# Antibody Fv variants against a Bacillaceae site-specific integrase

Target, a site-specific integrase from Bacillaceae (possibly one domain of it): MLLKFAYQDFLDDRRFKNTTKANIKNYEMLLGKFIDYCIENQVVNVEDITYSHVRQYLLNCQEKGDKASTINTKLYMSLLPLLN

Starting Fv, with each chain numbered sequentially: VH: EVQLQESGPSLVKPSQTLSLTCSVTGDSITNGLWSWIRKFPGNKLEYMGYIFGDGSIYYHPSLKSRISITRDTSKNQYYLQLNSVTTEDTATYYCARDVFDYWGQGTSVTVSS VL: DIVLTQSPATLSVTPGDSVSLSCRASQSDIAYVHWYQQKSHESPRLLIKYDDKLDSGIPSRFSGSGSGTDFTLSINSVETEDFGMYFCQQSDSLPFTFGGGTKLEIK

Here is the predicted structure of the unmutated complex.
Amino acid sequence: MLLKFAYQDFLDDRRFKNTTKANIKNYEMLLGKFIDYCIENQVVNVEDITYSHVRQYLLNCQEKGDKASTINTKLYMSLLPLLN
Amino acid sequence: EVQLQESGPSLVKPSQTLSLTCSVTGDSITNGLWSWIRKFPGNKLEYMGYIFGDGSIYYHPSLKSRISITRDTSKNQYYLQLNSVTTEDTATYYCARDVFDYWGQGTSVTVSS
Amino acid sequence: DIVLTQSPATLSVTPGDSVSLSCRASQSDIAYVHWYQQKSHESPRLLIKYDDKLDSGIPSRFSGSGSGTDFTLSINSVETEDFGMYFCQQSDSLPFTFGGGTKLEIK
């Protein structure tokens, strides 16, 4: 499945099940950059995403300290439903 | 196949430190979310905290003053330490991955004089 | 913390009956609820993930539904192997929390 379409399907599912616009915007901000990173690195299918891709993206973000760790954890937890 | 297994003492005296090990095979603890969860007598489950693949940690606020979660990535193990235990810490302790597709077998810990 | 209230506490059924187990959250907009089965002397087993997705290897007689504050685990035609404890769990916010459980008993 193309990653771009799986991401859009994920967002549509959240809109139908989750009534707050703030939660949807958090998904868009957090996941959108990761999806762009994957496409730039020739990872275009959902089935091709690995834990190594997630780790490499987080390392490239150059965020440090407790705030960076919190952002990384939130990204990972947001990705699990998309990848499953 | 991902497998998790808890190990440690089954009996701990009040005021001592409970120390448990989770040994992981089939996946690296540097990937994903690695948690400790306990089940009290009476079937009450409590989330205790995690160590994330990047080494960052979370502790349940009620345990924060006495819990420590650490890891040894060369052994692919992560650890629970719970200080100053009381009989109220008597439970079955589980390690688990993510939310929560793999669980260890559980280890029963009794805190008693 | 988000409180998950499961009902009924105990449900006694005959094999072949269909049942629904309830999980109600103390806050609206719960992003995800997961369901686990735990039989005597076993670890919890993930059944339903992310509200309504069947985990790999779980029989299709299990299904999840709901959103907002009300979530349901359904078992179509209960089998004798299905008895045990059932727990819901939310992963919307830390700390993650579990419901108090429903005991499914086979008559």

Every structure here is a prediction, and every statement about binding is inferred from those structures, not measured.

## Heavy-chain G53L

Q: How does heavy-chain G53L, in CDR-H2, compare with the starting design?

A: The mutant ranks higher and becomes the parent. Glycine makes no steady contact, whereas leucine packs against target R55, L58 and Y76. It probably fills vacant space, burying nonpolar surface on this helical face.

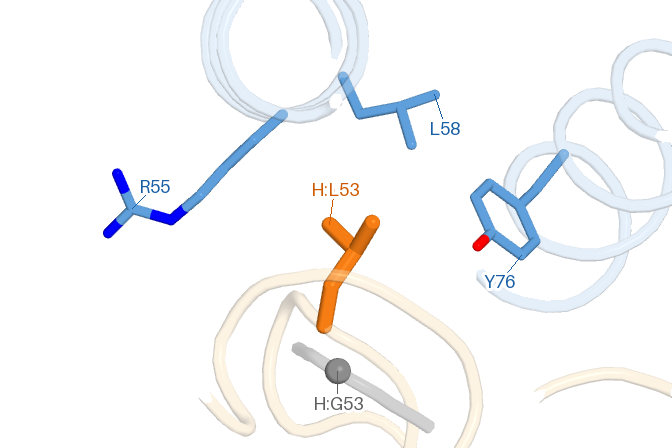
Heavy-chain G53L is shown with the old residue in gray, the new one in orange, and target R55, L58 and Y76 in blue. Only one of the repeated predictions is pictured each time, with dashes for its possible hydrogen bonds; the text counts only contacts that most of the models share.

## Heavy-chain L33M + L53W + D98L

Q: What happens with L33M + L53W + D98L, spread across the heavy-chain CDRs?

A: The combination is expected to hurt greatly, so the parent stays. Heavy-chain residue 33 shifts from target Y76 to T73, and residue 53 trades target Y76 for L59. Leucine at heavy-chain 98 still packs but cannot make aspartate's hydrogen bonds to target Y51 and Y76. Crowding and lost polar bonds are plausible causes, though no change is isolated.

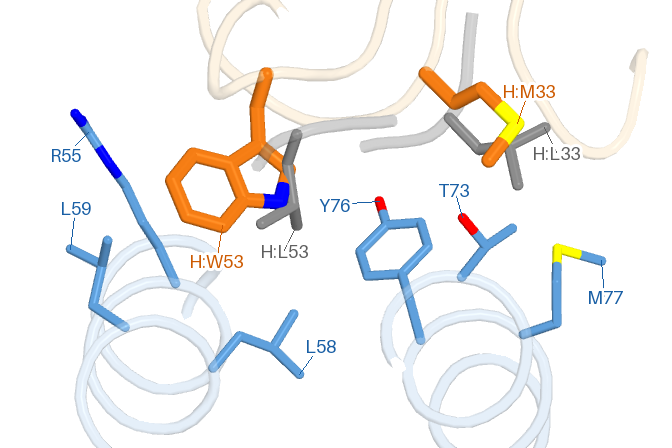
Heavy-chain L53W and L33M appear with target R55, L58, L59, T73, Y76 and M77.

## Heavy-chain D54N

Q: Does removing a CDR-H2 charge with heavy-chain D54N matter?

A: The ranking is about the same, and the parent is kept. Aspartate only grazes target Q62 and N72, and asparagine grazes Q62, so the charge seems to contribute little.

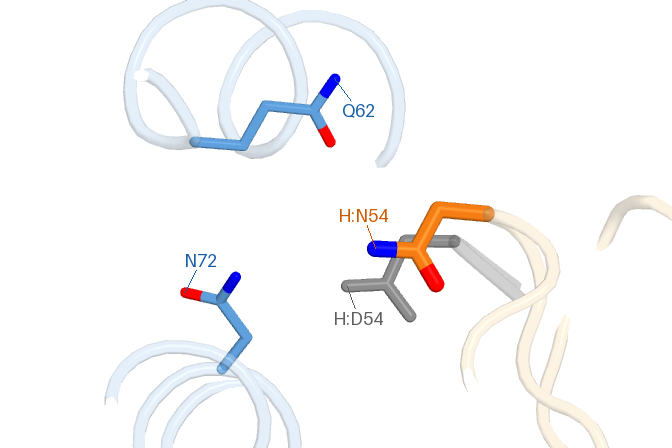
Heavy-chain D54N is drawn beside target Q62 and N72.

## Heavy-chain N31S + L53H + R97K

Q: How does N31S + L53H + R97K, one change in each heavy-chain CDR, fare?

A: It ranks far lower and is dropped. In the parent, heavy-chain N31 packs on target Y51, heavy-chain R97 brushes the same ring, and heavy-chain L53 lies against target R55, L58 and Y76. The mutant cannot be placed on the target with confidence, so its contacts cannot explain the result.

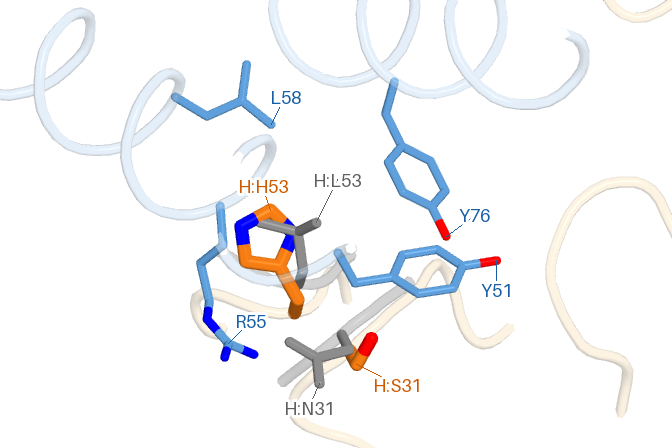
Heavy-chain L53H and N31S are shown with target Y51, R55, L58 and Y76.

## Light-chain D51E

Q: What does lengthening a CDR-L2 acid with light-chain D51E do?

A: This change is expected to help, and the mutant becomes the parent. Aspartate forms a salt bridge with target K17, while glutamate pairs with both R14 and K17. Light-chain Y50 gains a backbone hydrogen bond to target K17, and light-chain D29 gains contacts with target T19 and T20, though light-chain Y32 leaves target R14. The extra reach may let these loops settle better.

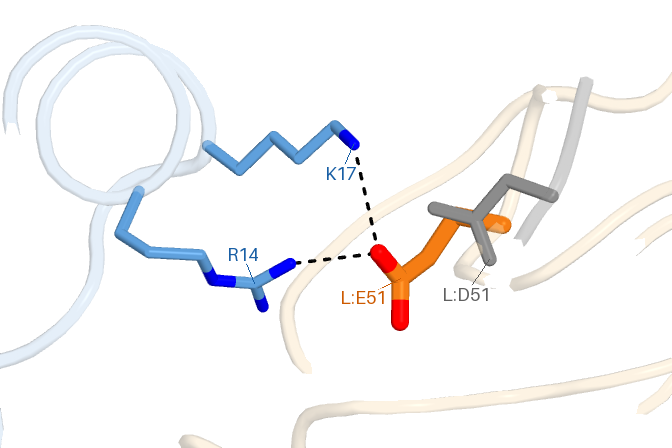
Light-chain D51E appears with target R14 and K17.

## Light-chain S93E

Q: What is the effect of adding an acid to CDR-L3 with light-chain S93E?

A: It makes no real difference to the ranking, so the parent stands. Neither side chain steadily touches the target, and the new charge apparently finds no partner.

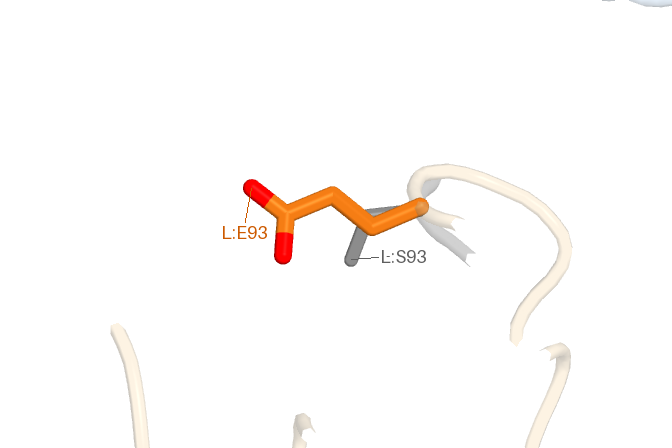
Light-chain S93E is shown with no target residue near enough to draw.

## Heavy-chain S56D

Q: Where does heavy-chain S56D, in CDR-H2, rank?

A: It ranks higher and takes over as the parent. Serine has no steady contact, but aspartate, a longer and stronger acceptor, hydrogen-bonds to target S69. Heavy-chain L53 and D54 also gain packing on target V54 and L58 respectively, suggesting a more closely seated loop.

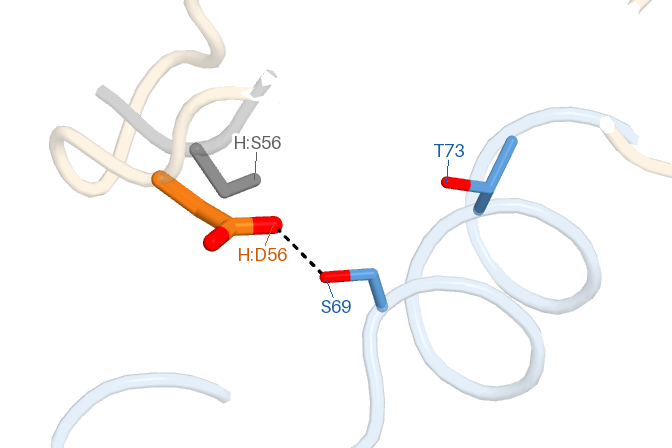
Heavy-chain S56D is drawn with target S69 and T73.

## Heavy-chain L53F

Q: How does an aromatic ring in CDR-H2, from heavy-chain L53F, compare with leucine?

A: The mutant ranks far lower and is set aside. Leucine packs on target V54, R55 and Y76 and makes a backbone-mediated hydrogen bond with R55. Phenylalanine touches target R55 and L58 but loses the rest, and heavy-chain D54 leaves target L58. The rigid ring probably fits this space poorly and displaces the loop.

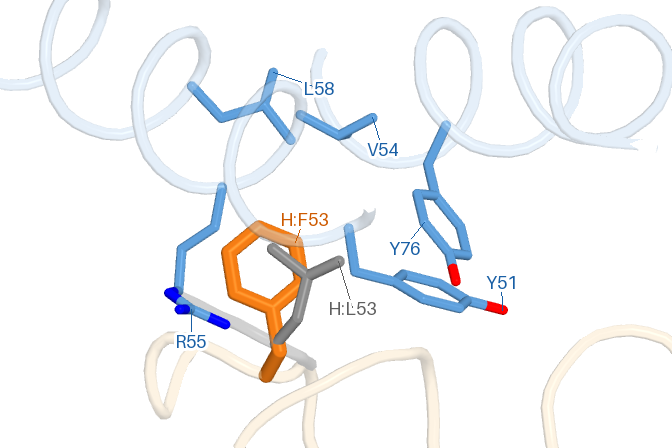
Heavy-chain L53F appears with target Y51, V54, R55, L58 and Y76.

## Light-chain F96L

Q: What follows from light-chain F96L in CDR-L3?

A: The change is expected to hurt, and the parent is retained. Phenylalanine packs on target T73, whereas leucine makes no steady contact. It is likely too short to reach the helix.

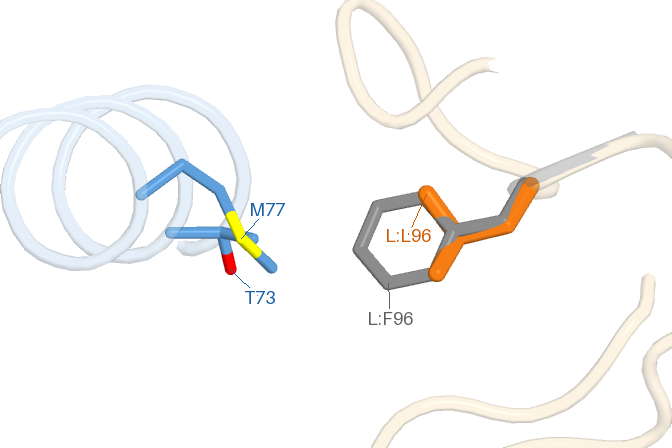
Light-chain F96L is shown near target T73 and M77.

## Heavy-chain D54N + F100L + light-chain S93E

Q: How does heavy-chain D54N + F100L + light-chain S93E perform?

A: The mutant ranks higher, and all three changes pass into the new parent. Heavy-chain residue 54 packs on target L58 and L59 before and after. Heavy-chain residue 100, in CDR-H3, has no steady contact in either form, and light-chain E93 only skims target T70 and K74.

These contacts do not explain the gain. D54N and S93E were each neutral on earlier parents, but F100L is never tested alone, so none can take the credit.

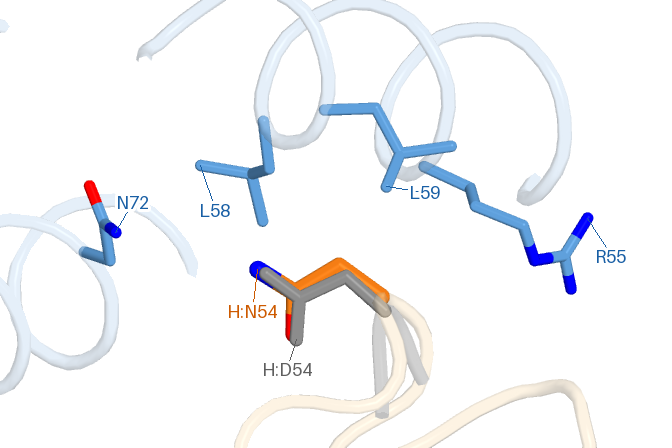
Heavy-chain D54N is drawn with target R55, L58, L59 and N72.

## Light-chain D29L

Q: What happens when light-chain D29L makes a CDR-L1 position nonpolar?

A: A large drop in rank follows, and the parent stays. Aspartate packs on target T19, T20 and N23, hydrogen-bonding to T20, its backbone and N23. Leucine holds none of these contacts, and its side chain cannot hydrogen-bond. Light-chain I30 picks up target R14, N23 and Y27, apparently without making up for the lost polar network.

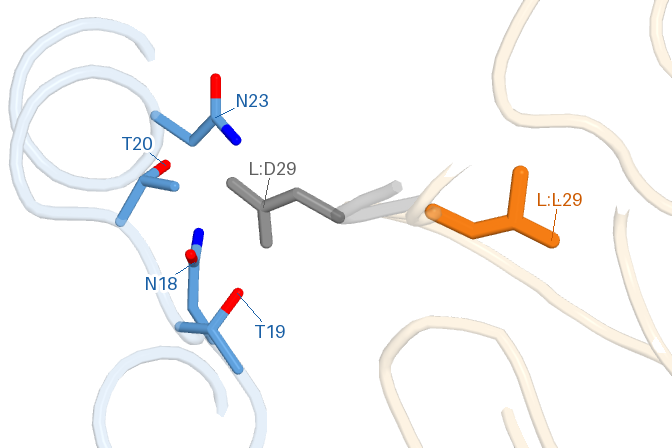
Light-chain D29L appears with target N18, T19, T20 and N23.

## Heavy-chain L33F

Q: How does extra bulk in CDR-H1, from heavy-chain L33F, affect the design?

A: It is expected to hurt and is not kept. Phenylalanine retains leucine's packing on target T73 and Y76 and adds M77. Although new contacts also form elsewhere, heavy-chain L53 loses target V54 and its hydrogen bond with target R55, and heavy-chain N54 leaves target L58. The ring may gain its contact by shifting CDR-H2.

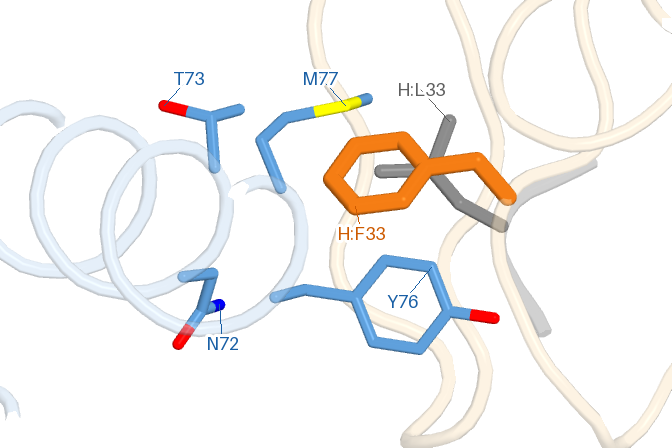
Heavy-chain L33F is shown with target N72, T73, Y76 and M77.

## Heavy-chain F52S

Q: What does heavy-chain F52S, in CDR-H2, do to the ranking?

A: The mutant ranks lower, leaving the parent in place. Phenylalanine spans target L58, N72 and Y76, while serine has no steady contact. Heavy-chain Y50 and D56 gain hydrogen bonds to target T73 and Q62 respectively, but these seem a poor substitute for the ring's packing.

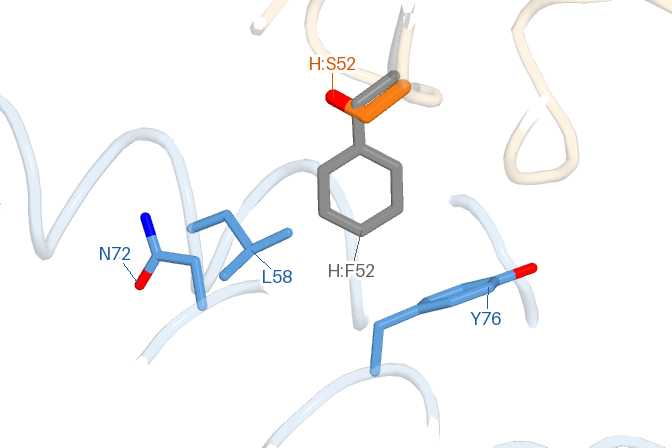
Heavy-chain F52S is drawn with target L58, N72 and Y76.

## Light-chain E51D

Q: How does the current parent respond to the reversion light-chain E51D?

A: Shortening the acid is expected to hurt, so glutamate stays. Here both residues form salt bridges with target R14 and K17, so those pairings alone cannot explain the preference. With aspartate, light-chain Y50 again lacks its backbone hydrogen bond to target K17, and light-chain Y32 leaves target Y27. Glutamate's length probably allows the bridges while keeping its neighbors well placed.

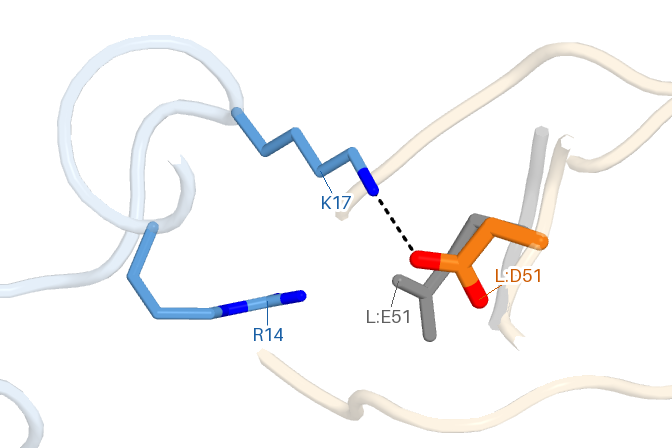
Light-chain E51D appears beside target R14 and K17.

## Heavy-chain N31S + L53V + Y58N

Q: What comes of shrinking CDR-H1 and CDR-H2 side chains with heavy-chain N31S + L53V + Y58N?

A: This mutant ranks far lower and is discarded. Heavy-chain S31 keeps target Y51 but loses asparagine's hydrogen bond to target R55. Heavy-chain V53 packs only on target R55, giving up V54, Y76 and the hydrogen bond, and heavy-chain T30 loses its backbone bond to target R55. Heavy-chain residue 58 is marginal either way. A looser hold around target R55 is a likely cause, but blame cannot be divided among the changes.

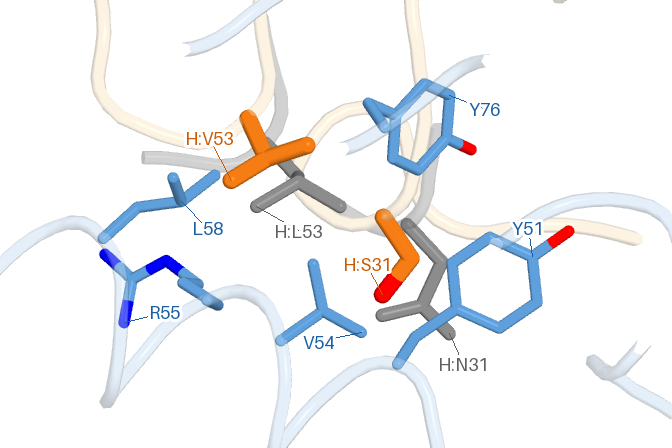
Heavy-chain L53V and N31S are shown with target Y51, V54, R55, L58 and Y76.

## Heavy-chain D98E

Q: What does lengthening a CDR-H3 acid with heavy-chain D98E do?

A: It ranks lower, and the parent is unchanged. Aspartate hydrogen-bonds to target Y76 and packs on Y76 and L80. Glutamate merely brushes target L80, and heavy-chain V99 loses target M77. With the charge preserved, the cause is probably geometric: the longer side chain seems to miss the tyrosine hydroxyl.

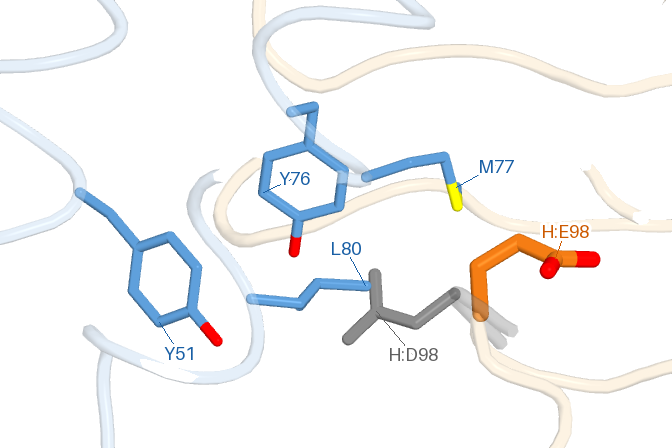
Heavy-chain D98E is drawn with target Y51, Y76, M77 and L80.

## The final design

The best design carries heavy-chain G53L + D54N + S56D + F100L and light-chain D51E + S93E. It ranks far higher than the start, and its interface is predicted with confidence.

Final sequence: VH: EVQLQESGPSLVKPSQTLSLTCSVTGDSITNGLWSWIRKFPGNKLEYMGYIFLNGDIYYHPSLKSRISITRDTSKNQYYLQLNSVTTEDTATYYCARDVLDYWGQGTSVTVSS VL: DIVLTQSPATLSVTPGDSVSLSCRASQSDIAYVHWYQQKSHESPRLLIKYEDKLDSGIPSRFSGSGSGTDFTLSINSVETEDFGMYFCQQSDELPFTFGGGTKLEIK

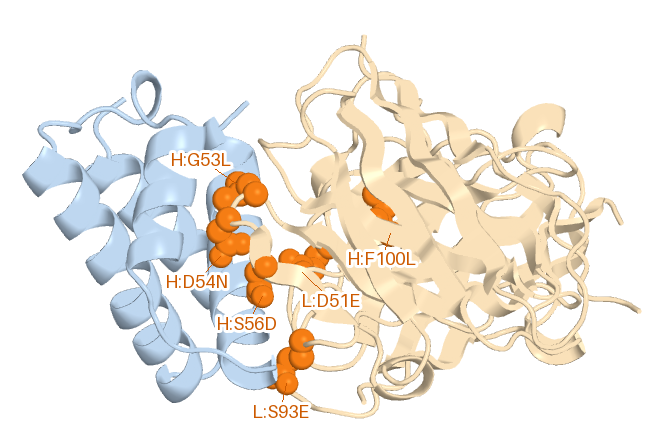
The whole final complex shows the target in pale blue, the binder in pale orange, and side chains that differ from the start as orange spheres.

## What this target wants from a binder

On the helical face around target V54, R55, L58 and Y76, the predictions favor well-fitted nonpolar side chains: leucine at heavy-chain 33 and 53, and phenylalanine at heavy-chain 52. Light-chain 96, near target T73 and M77, also does better as phenylalanine.

At the polar sites, they favor acids of the right length. Light-chain 51 prefers glutamate against target R14 and K17. Aspartate suits light-chain 29 against target T20 and N23, and heavy-chain 98 against target Y76. It is also favored at heavy-chain 56, although its bond to target S69 does not persist in the final model. Heavy-chain 54 and light-chain 93 look tolerant of the changes tried.

The predictions argue against rings at heavy-chain 33 and 53, smaller side chains at heavy-chain 52 and light-chain 96, and a nonpolar residue at light-chain 29. They also warn against gaining a contact by disturbing the hold on target R55.